A nanobody against a DUF2267 domain, one mutant at a time

The target is a DUF2267 domain-containing protein from Aurantimonadaceae, and the binder is a nanobody. Every structure here is modelled, and every verdict on binding is a prediction drawn from a score of the modelled interface, not a laboratory measurement.

Target sequence: MSQLTDRVAAAADISPDTANQAIGHILAFMREEGDNQAVGEMISKTPGAQDSIAAAGDPSFNGGGIMALGGKLMGLGLDMGQMRTIAVEMVAEAKAAVGEETVDRAISSVPGLAQFV

Starting nanobody: QVQLQESGGGLVQAGESLRLSCAASGGIRGLSDIGWFRQAPGKEREFVASIELRDGITYAMDFVKGRFTISRDNSKNTLYLQMNSLKPEDTAVYYCAALEFRITGTGVILEFYWGQGTQVTVSS

A model of the two together, with the target as the first chain:
Amino acid sequence: MSQLTDRVAAAADISPDTANQAIGHILAFMREEGDNQAVGEMISKTPGAQDSIAAAGDPSFNGGGIMALGGKLMGLGLDMGQMRTIAVEMVAEAKAAVGEETVDRAISSVPGLAQFV
Amino acid sequence: QVQLQESGGGLVQAGESLRLSCAASGGIRGLSDIGWFRQAPGKEREFVASIELRDGITYAMDFVKGRFTISRDNSKNTLYLQMNSLKPEDTAVYYCAALEFRITGTGVILEFYWGQGTQVTVSS
């Protein structure tokens, strides 16, 4: 069980298995949609990340985009608050593992994650 | 807040077509995506198709590609789902959905907004 999985499970008040599944889906989505270099670096340097992707079944979103990811996460039984908490904890842990610059590049490379304020 | 109103559902025979509409009004600013989900009786709600509001890029799940087409009329703030070659397994309540998603330096904004749904029933 990775530190990331334990942290997410505790923060969102979900089982470690559900946390692992959620993390895996999110990372697989970023790998499918984002920049291979930045997302790949984040995945390779964040402990347990590859295992979470495998645990989720190395999913593909078949071109469904961010809303397809949202649908899969809701299918795991997650509500909006839990999804927000998972996202916050994953960003924090990734920044600790690979630095803010790498995480910002990875997030910015994924079209559905770009900031619009 | 954004408000979503679906229309265009109904009863049709297998092989026929329907076009669903979703009128969006209110707080459209800040939305990243708008699209369609569906929920058959006894099943989980599933993603069907969507459009990114920034770039107009469309997405659709493989199970509907070639049959369903999503489009948007910006002048009317209306989203359409053209459903061709309908099958009994397409029977579901179809929901218009909008996503507000943004990662900031201090947090995450994540909201899904839903319409009330419109019933599509496909008989053989």

Numbering simply runs along each chain as shown, not by an antibody scheme. The nanobody sits on a largely nonpolar surface of helices and loops. Around the target's M67 gather the binder's D33 (CDR1), S50 (CDR2), L99 and F112 (CDR3), and framework F37 and F47. Further along CDR3, F101 touches the target's I66 and L113, I103 touches I107, and V108 lies against A87 and V88. L110 and E111 meet the target's R84, a positive charge at the edge of all this grease. Each mutant below is built on the template, meaning the best design so far.

The first mutant carries S50G and L99G. In the template, S50 rests on the target's M67, and L99 covers I66 and M67. The mutant comes out behind in the prediction, so the template stays. G50 has no lasting contact and G99 only grazes I66 and M67. Glycine has no side chain to cover a nonpolar surface, which probably explains the loss, though the two replacements can't be separated.

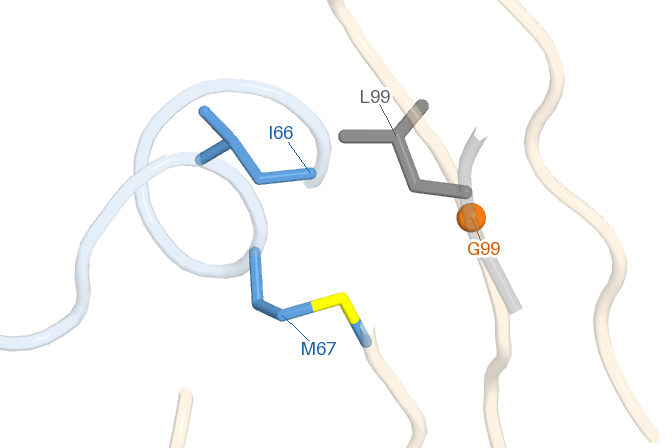
L99G beside the target's I66 and M67, with the old side chain in gray, the new one in orange and the target's residues in blue. The close-ups each come from a single predicted structure, whose polar contacts are dashed; the text counts only contacts that most of the models share.

The next mutant combines I34M in CDR1 with F112W in CDR3. I34 only brushes the target's M67, while F112 sits among M67, G70, M74 and M80. Predicted affinity increases, and both replacements join the template. M34 still only brushes M67, and W112 keeps all of F112's neighbors. A likely reason is tryptophan's larger aromatic surface among the methionines, but I34M came along too.

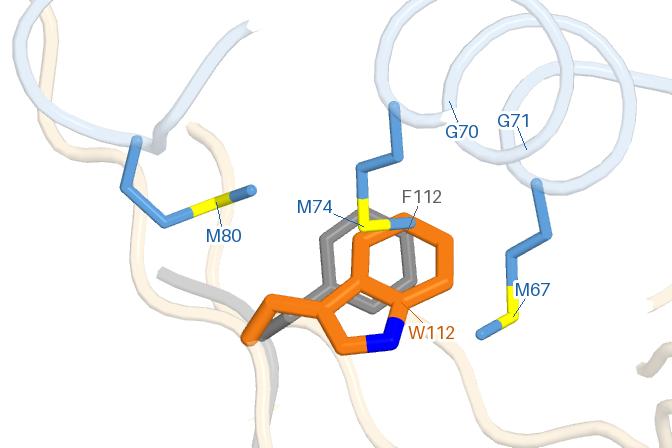
F112W among the target's M67, G70, G71, M74 and M80.

Four CDR3 replacements follow: F101L, T104S, L110I and E111N. F101 packs against the target's I66 and L113, and T104 grazes Q115. L110 touches M80, M83 and R84 and bonds to R84 through its backbone, while E111 forms a salt bridge with R84. The mutant is superior by the score, and all four are carried forward. L101 and I110 keep most of their contacts, S104 grazes V91, and N111 trades the salt bridge for a hydrogen bond. Some contacts elsewhere disappear, so the contacts don't really explain the gain.

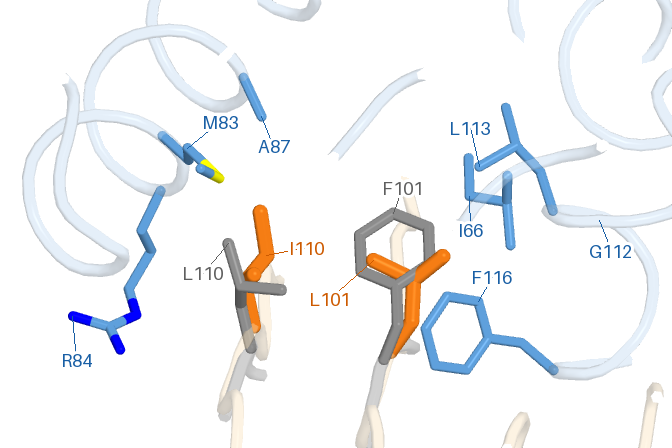
L110I and F101L near the target's I66, M83, R84, A87, G112, L113 and F116.

Now L99I and I103L. L99 covers the target's I66 and M67; I103 lightly touches several residues, among them A87, V91 and I107. The calculation strongly disfavors this mutant, and the template stands. The nanobody shifts on the target, I99 keeps only M67, and L103 has no lasting contact. Both replacements preserve greasiness, so the difference is perhaps one of shape, with the two effects entangled.

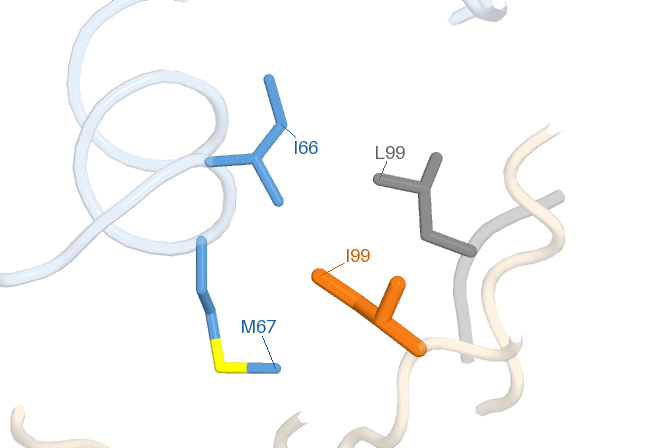
L99I beside the target's I66 and M67.

S50D is paired with I103V. S50 lies against the target's M67, and I103 has its light, scattered contacts. The pair is computed to be unfavorable, and neither replacement is kept. D50 still touches M67 and V103 settles on I107, but D33 and L99 lose their hold on M67. A negative charge facing a nonpolar methionine may be part of the cost.

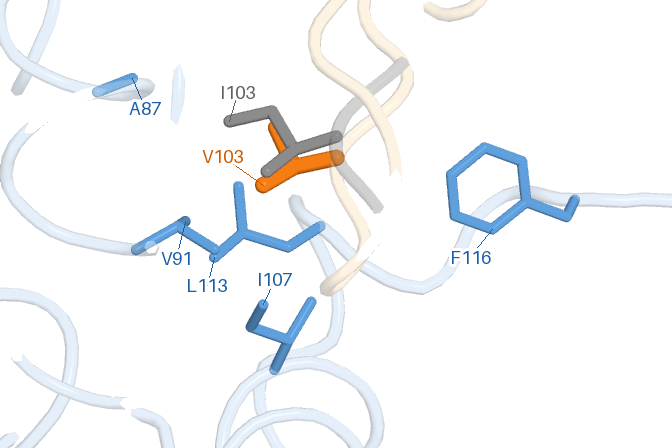
I103V near the target's A87, V91, I107, L113 and F116.

The next mutant carries Y59W, L99P, L101F and R102N. Y59 (CDR2) sits on the target's glycines G64 and G65, L99 on I66 and M67, L101 on I66 and L113, and R102 on F116. Predicted affinity decreases sharply, and the template is unchanged. The binder shifts: W59 reaches N62 and G63 but leaves G65, P99 loses I66, and N102 makes only passing contact. N102 is smaller than arginine, which may weaken its grip, but no replacement can be singled out.

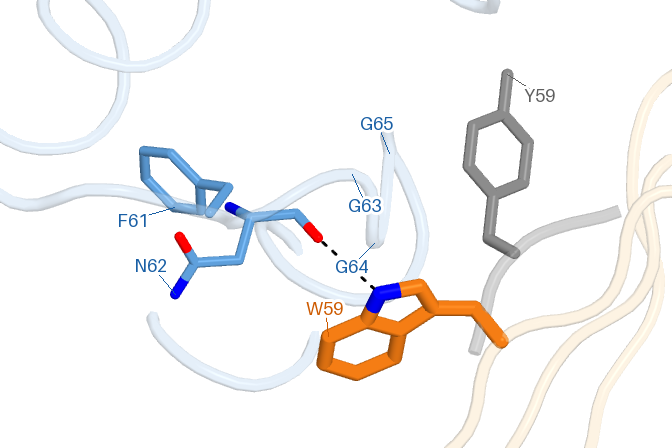
Y59W over the target's F61, N62, G63, G64 and G65.

D33N, M34V, V108I and I110V come together. D33 touches the target's M67 and hydrogen-bonds to Q115, while M34 only brushes M67. V108 packs against R84, A87 and V88, and I110 holds M83 and R84, with a backbone hydrogen bond to R84. This mutant falls far behind in the prediction, and nothing is carried forward. N33 loses the bond to Q115, I108 gains V91 but leaves R84, and V110 keeps only a packing contact with R84. The shorter valine at 110 probably covers less of M83.

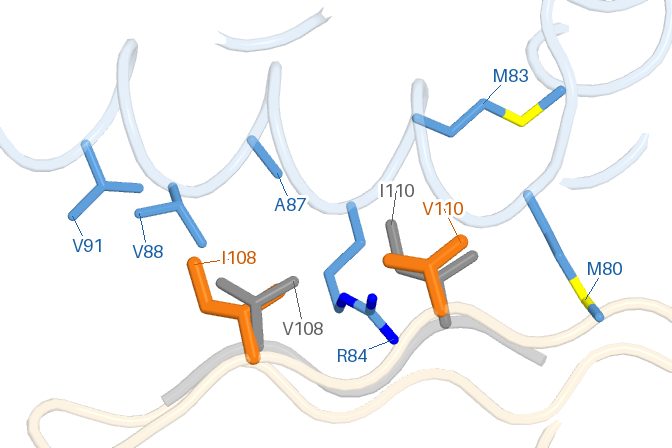
V108I and I110V near the target's M80, M83, R84, A87, V88 and V91.

L99I returns, this time with S104D. L99 again covers the target's I66 and M67, and S104 grazes V91. The mutant is far inferior by the score, and the template remains. The pose shifts, I99 loses I66 once more, and D104 finds no lasting contact. Aspartate's charge has little to gain beside a valine, a plausible but unproven share of the loss.

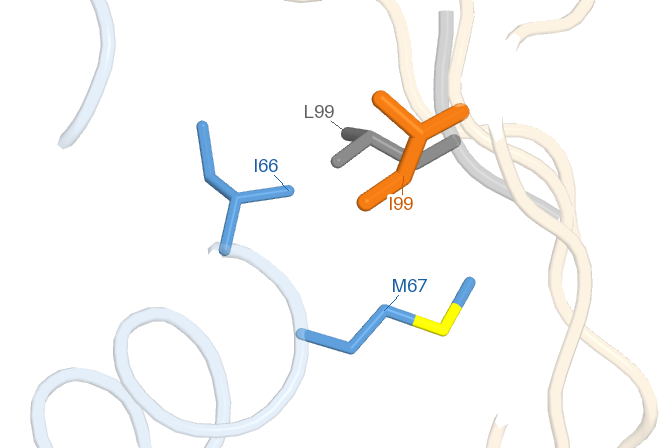
L99I beside the target's I66 and M67, here in the mutant that also carries S104D.

L101V and I110T both trim CDR3. L101 packs on the target's I66 and L113; I110 packs on M83 and R84 and bonds to R84 through its backbone. The pair is computed to be highly unfavorable, so the template holds. The model can't place either new side chain with confidence. Both offer less nonpolar surface, and threonine adds polarity, which fits the drop.

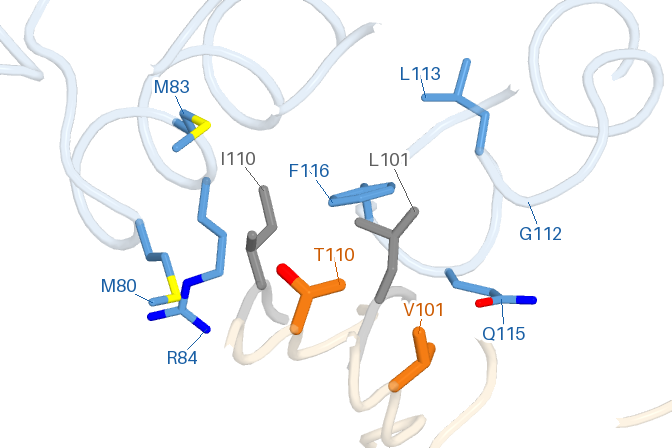
I110T and L101V near the target's M80, M83, R84, G112, L113, Q115 and F116.

Next come M34V and W112F. M34 only brushes the target's M67, whereas W112 lies among M67, G70, M74 and M80. The calculation disfavors the mutant by a wide margin, and W112 stays in the template. F112 touches the same residues and V34 still only brushes M67, so the contact list shows no difference. Phenylalanine's smaller ring probably fills the space less fully.

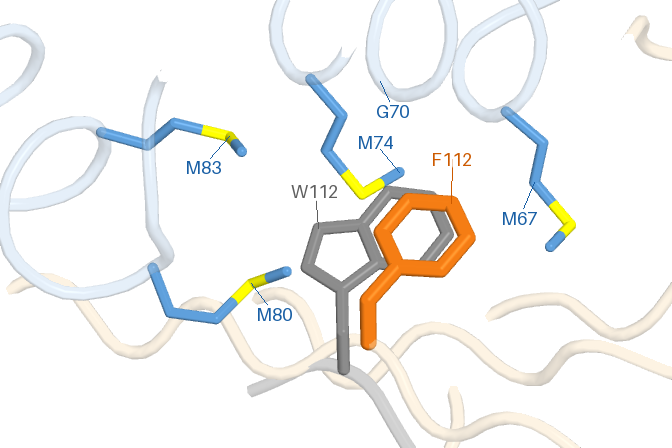
W112F among the target's M67, G70, M74, M80 and M83.

S32H is tried with I103V. S32 (CDR1) grazes the target's Q115, and I103 has its light, scattered contacts. The mutant comes out behind in the prediction, and the template is kept. H32 does find G112, and V103 settles on I107, but I110 loses M83 and W112 loses M80. Those losses on the methionines may outweigh the gains.

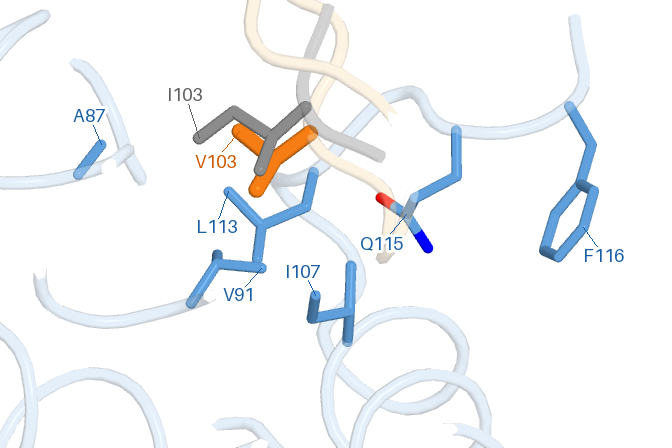
I103V near the target's A87, V91, I107, L113, Q115 and F116.

V108I and I110V now appear by themselves. V108 rests on the target's R84, A87 and V88, and I110 on M83 and R84. Predicted affinity again drops steeply, and the template is untouched. So this pair is enough for a large loss without D33N or M34V. I108 gains a backbone hydrogen bond to R84, but V110 loses both its own and its touch on M83, and N111 lets go of R84. Moving bulk from 110 to 108 seems a poor trade.

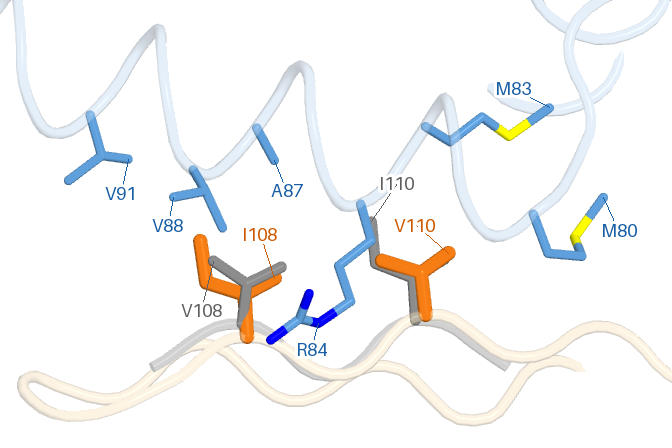
V108I and I110V, without other replacements, near the target's M80, M83, R84, A87, V88 and V91.

L101F and V108P follow. L101 touches the target's I66 and L113, and V108 touches R84, A87 and V88. The mutant is inferior by the score, and the template stays. F101 actually spreads further, onto G112 and F116, while P108 gives up R84 and A87. That retreat may matter, but the pair leaves it unsettled.

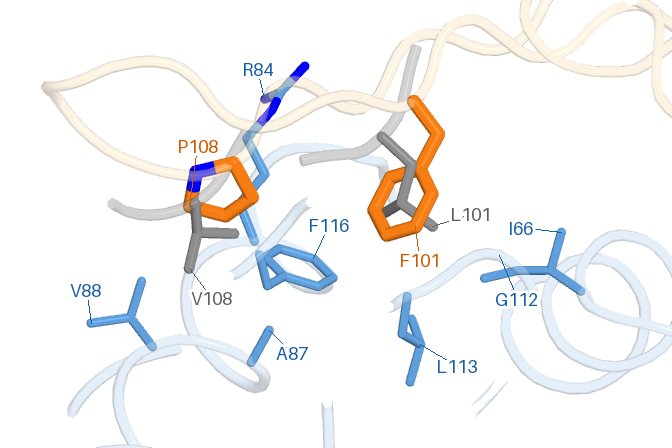
L101F and V108P near the target's I66, R84, A87, V88, G112, L113 and F116.

The next mutant has S32R, D33S, V108L and I109V. S32 grazes the target's Q115, D33 touches M67 and hydrogen-bonds to Q115, V108 packs on R84, A87 and V88, and I109 has no lasting contact. The result is strongly disfavored by the calculation, and the template stands. The pose shifts, S33 loses its hydrogen bond, L108 ends up on F116, and I110 loses M83 and its bond to R84. The larger leucine perhaps doesn't fit where valine did.

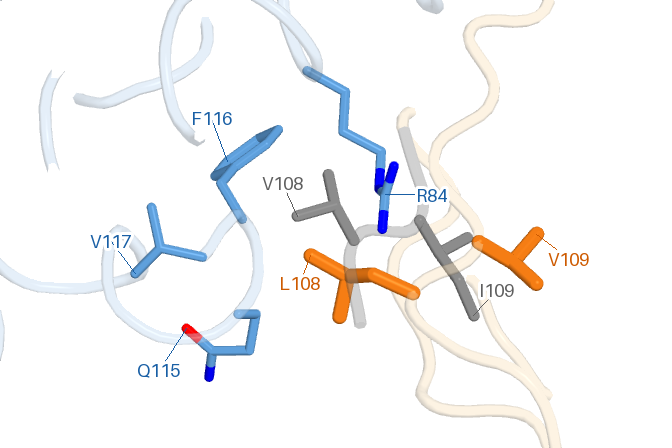
V108L and I109V near the target's R84, Q115, F116 and V117, with the old binder laid onto the new pose.

I103Y and W112Y put tyrosine at two sites. I103 makes light contacts around the target's I107, and W112 sits among M67, G70, M74 and M80. The mutant lands far behind in the prediction, and neither tyrosine is kept. Y103 packs on V91 and I107 and hydrogen-bonds to D104, while Y112 keeps all of W112's neighbors. Tyrosine's smaller ring and polar hydroxyl likely suit the methionines less well.

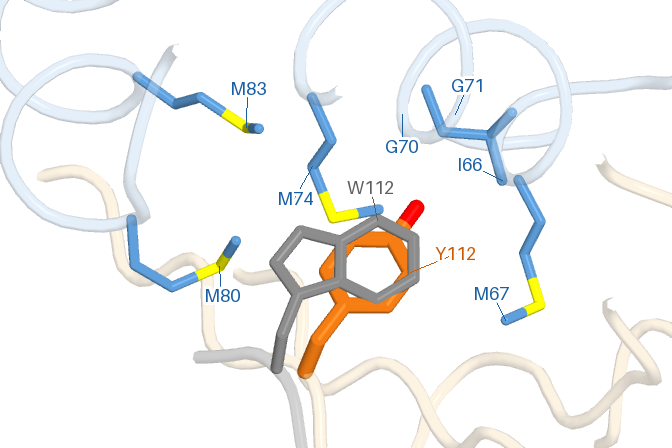
W112Y among the target's I66, M67, G70, G71, M74, M80 and M83.

D33F is joined by G105V. D33 touches the target's M67 and hydrogen-bonds to Q115; G105 offers only a backbone hydrogen bond to K95. The pair is favored by the calculation, and both enter the template. F33 spreads over I66, M67 and G112, while V105 keeps the bond to K95 and adds packing on E100, V103 and D104. Extra nonpolar surface at both sites is the likely reason, with the credit shared.

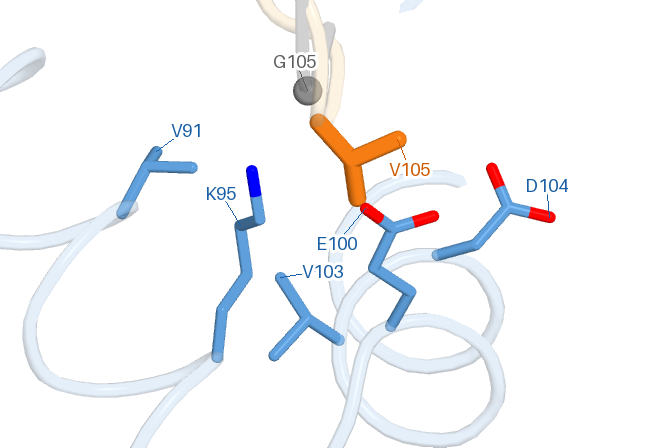
G105V near the target's V91, K95, E100, V103 and D104.

S32T and W112I are next. S32 grazes the target's Q115, and W112 again covers M67, G70, M74 and M80. The mutant is computed to be unfavorable, and the template doesn't change. T32 gains F116, but I112 reaches only M80. Losing the broad aromatic ring probably uncovers the other residues.

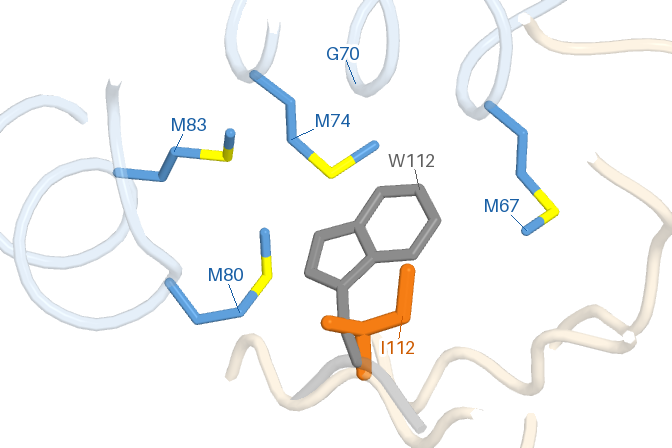
W112I among the target's M67, G70, M74, M80 and M83.

The last mutant carries F33H, R54I, V105G and W112F. F33 covers the target's I66, M67 and G112, R54 has no lasting contact, V105 packs on E100, V103 and D104, and W112 sits among the methionines. Predicted affinity decreases by a large margin, and all four are dropped. H33 keeps F33's neighbors, G105 keeps only the bond to K95, and F112 loses G70. Less nonpolar surface overall is a fair explanation.

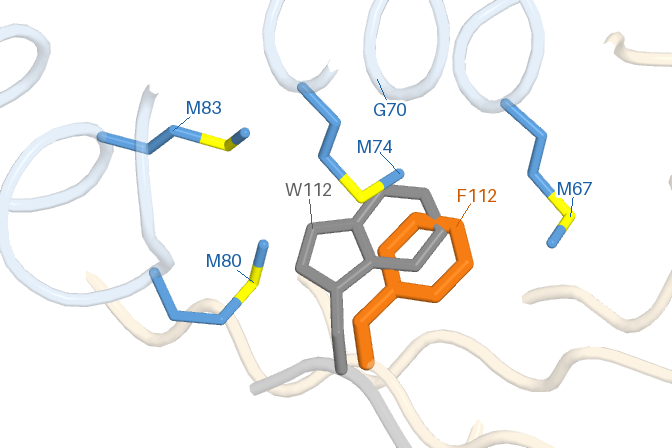
W112F among the target's M67, G70, M74, M80 and M83, here in the mutant that also carries F33H, R54I and V105G.

The best design is therefore the template with D33F and G105V, which also carries I34M, F101L, T104S, L110I, E111N and F112W. It is predicted to bind far better than the starting nanobody.

Final nanobody: QVQLQESGGGLVQAGESLRLSCAASGGIRGLSFMGWFRQAPGKEREFVASIELRDGITYAMDFVKGRFTISRDNSKNTLYLQMNSLKPEDTAVYYCAALELRISVTGVIINWYWGQGTQVTVSS

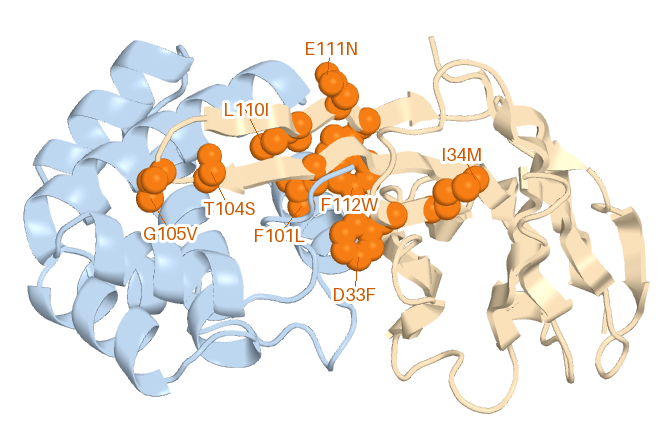
The whole final complex, with the target in pale blue, the nanobody in pale orange, and the side chains that differ from the start as orange spheres.

What does this target want from a binder? Above all, the predictions favor broad nonpolar surface around the target's M67, M74 and M80. Position 112 should be tryptophan: phenylalanine, tyrosine and isoleucine all appear in losing mutants, though never alone. L99 is best left as leucine, since glycine, isoleucine and proline each accompany a loss. At 33, phenylalanine arrives with a gain, while asparagine, serine and histidine come with losses. Near the target's R84, the predictions favor valine at 108 and isoleucine at 110, with asparagine at 111 an acceptable partner for the arginine. Leucine at 101, isoleucine at 103 and valine at 105 complete the CDR3 contacts. What to avoid is trimming these side chains, or placing a charge where the target offers only grease, as S50D and S104D may do. Most replacements were tested in company, so these are leanings, not proofs, and contact lists alone didn't always foretell the result.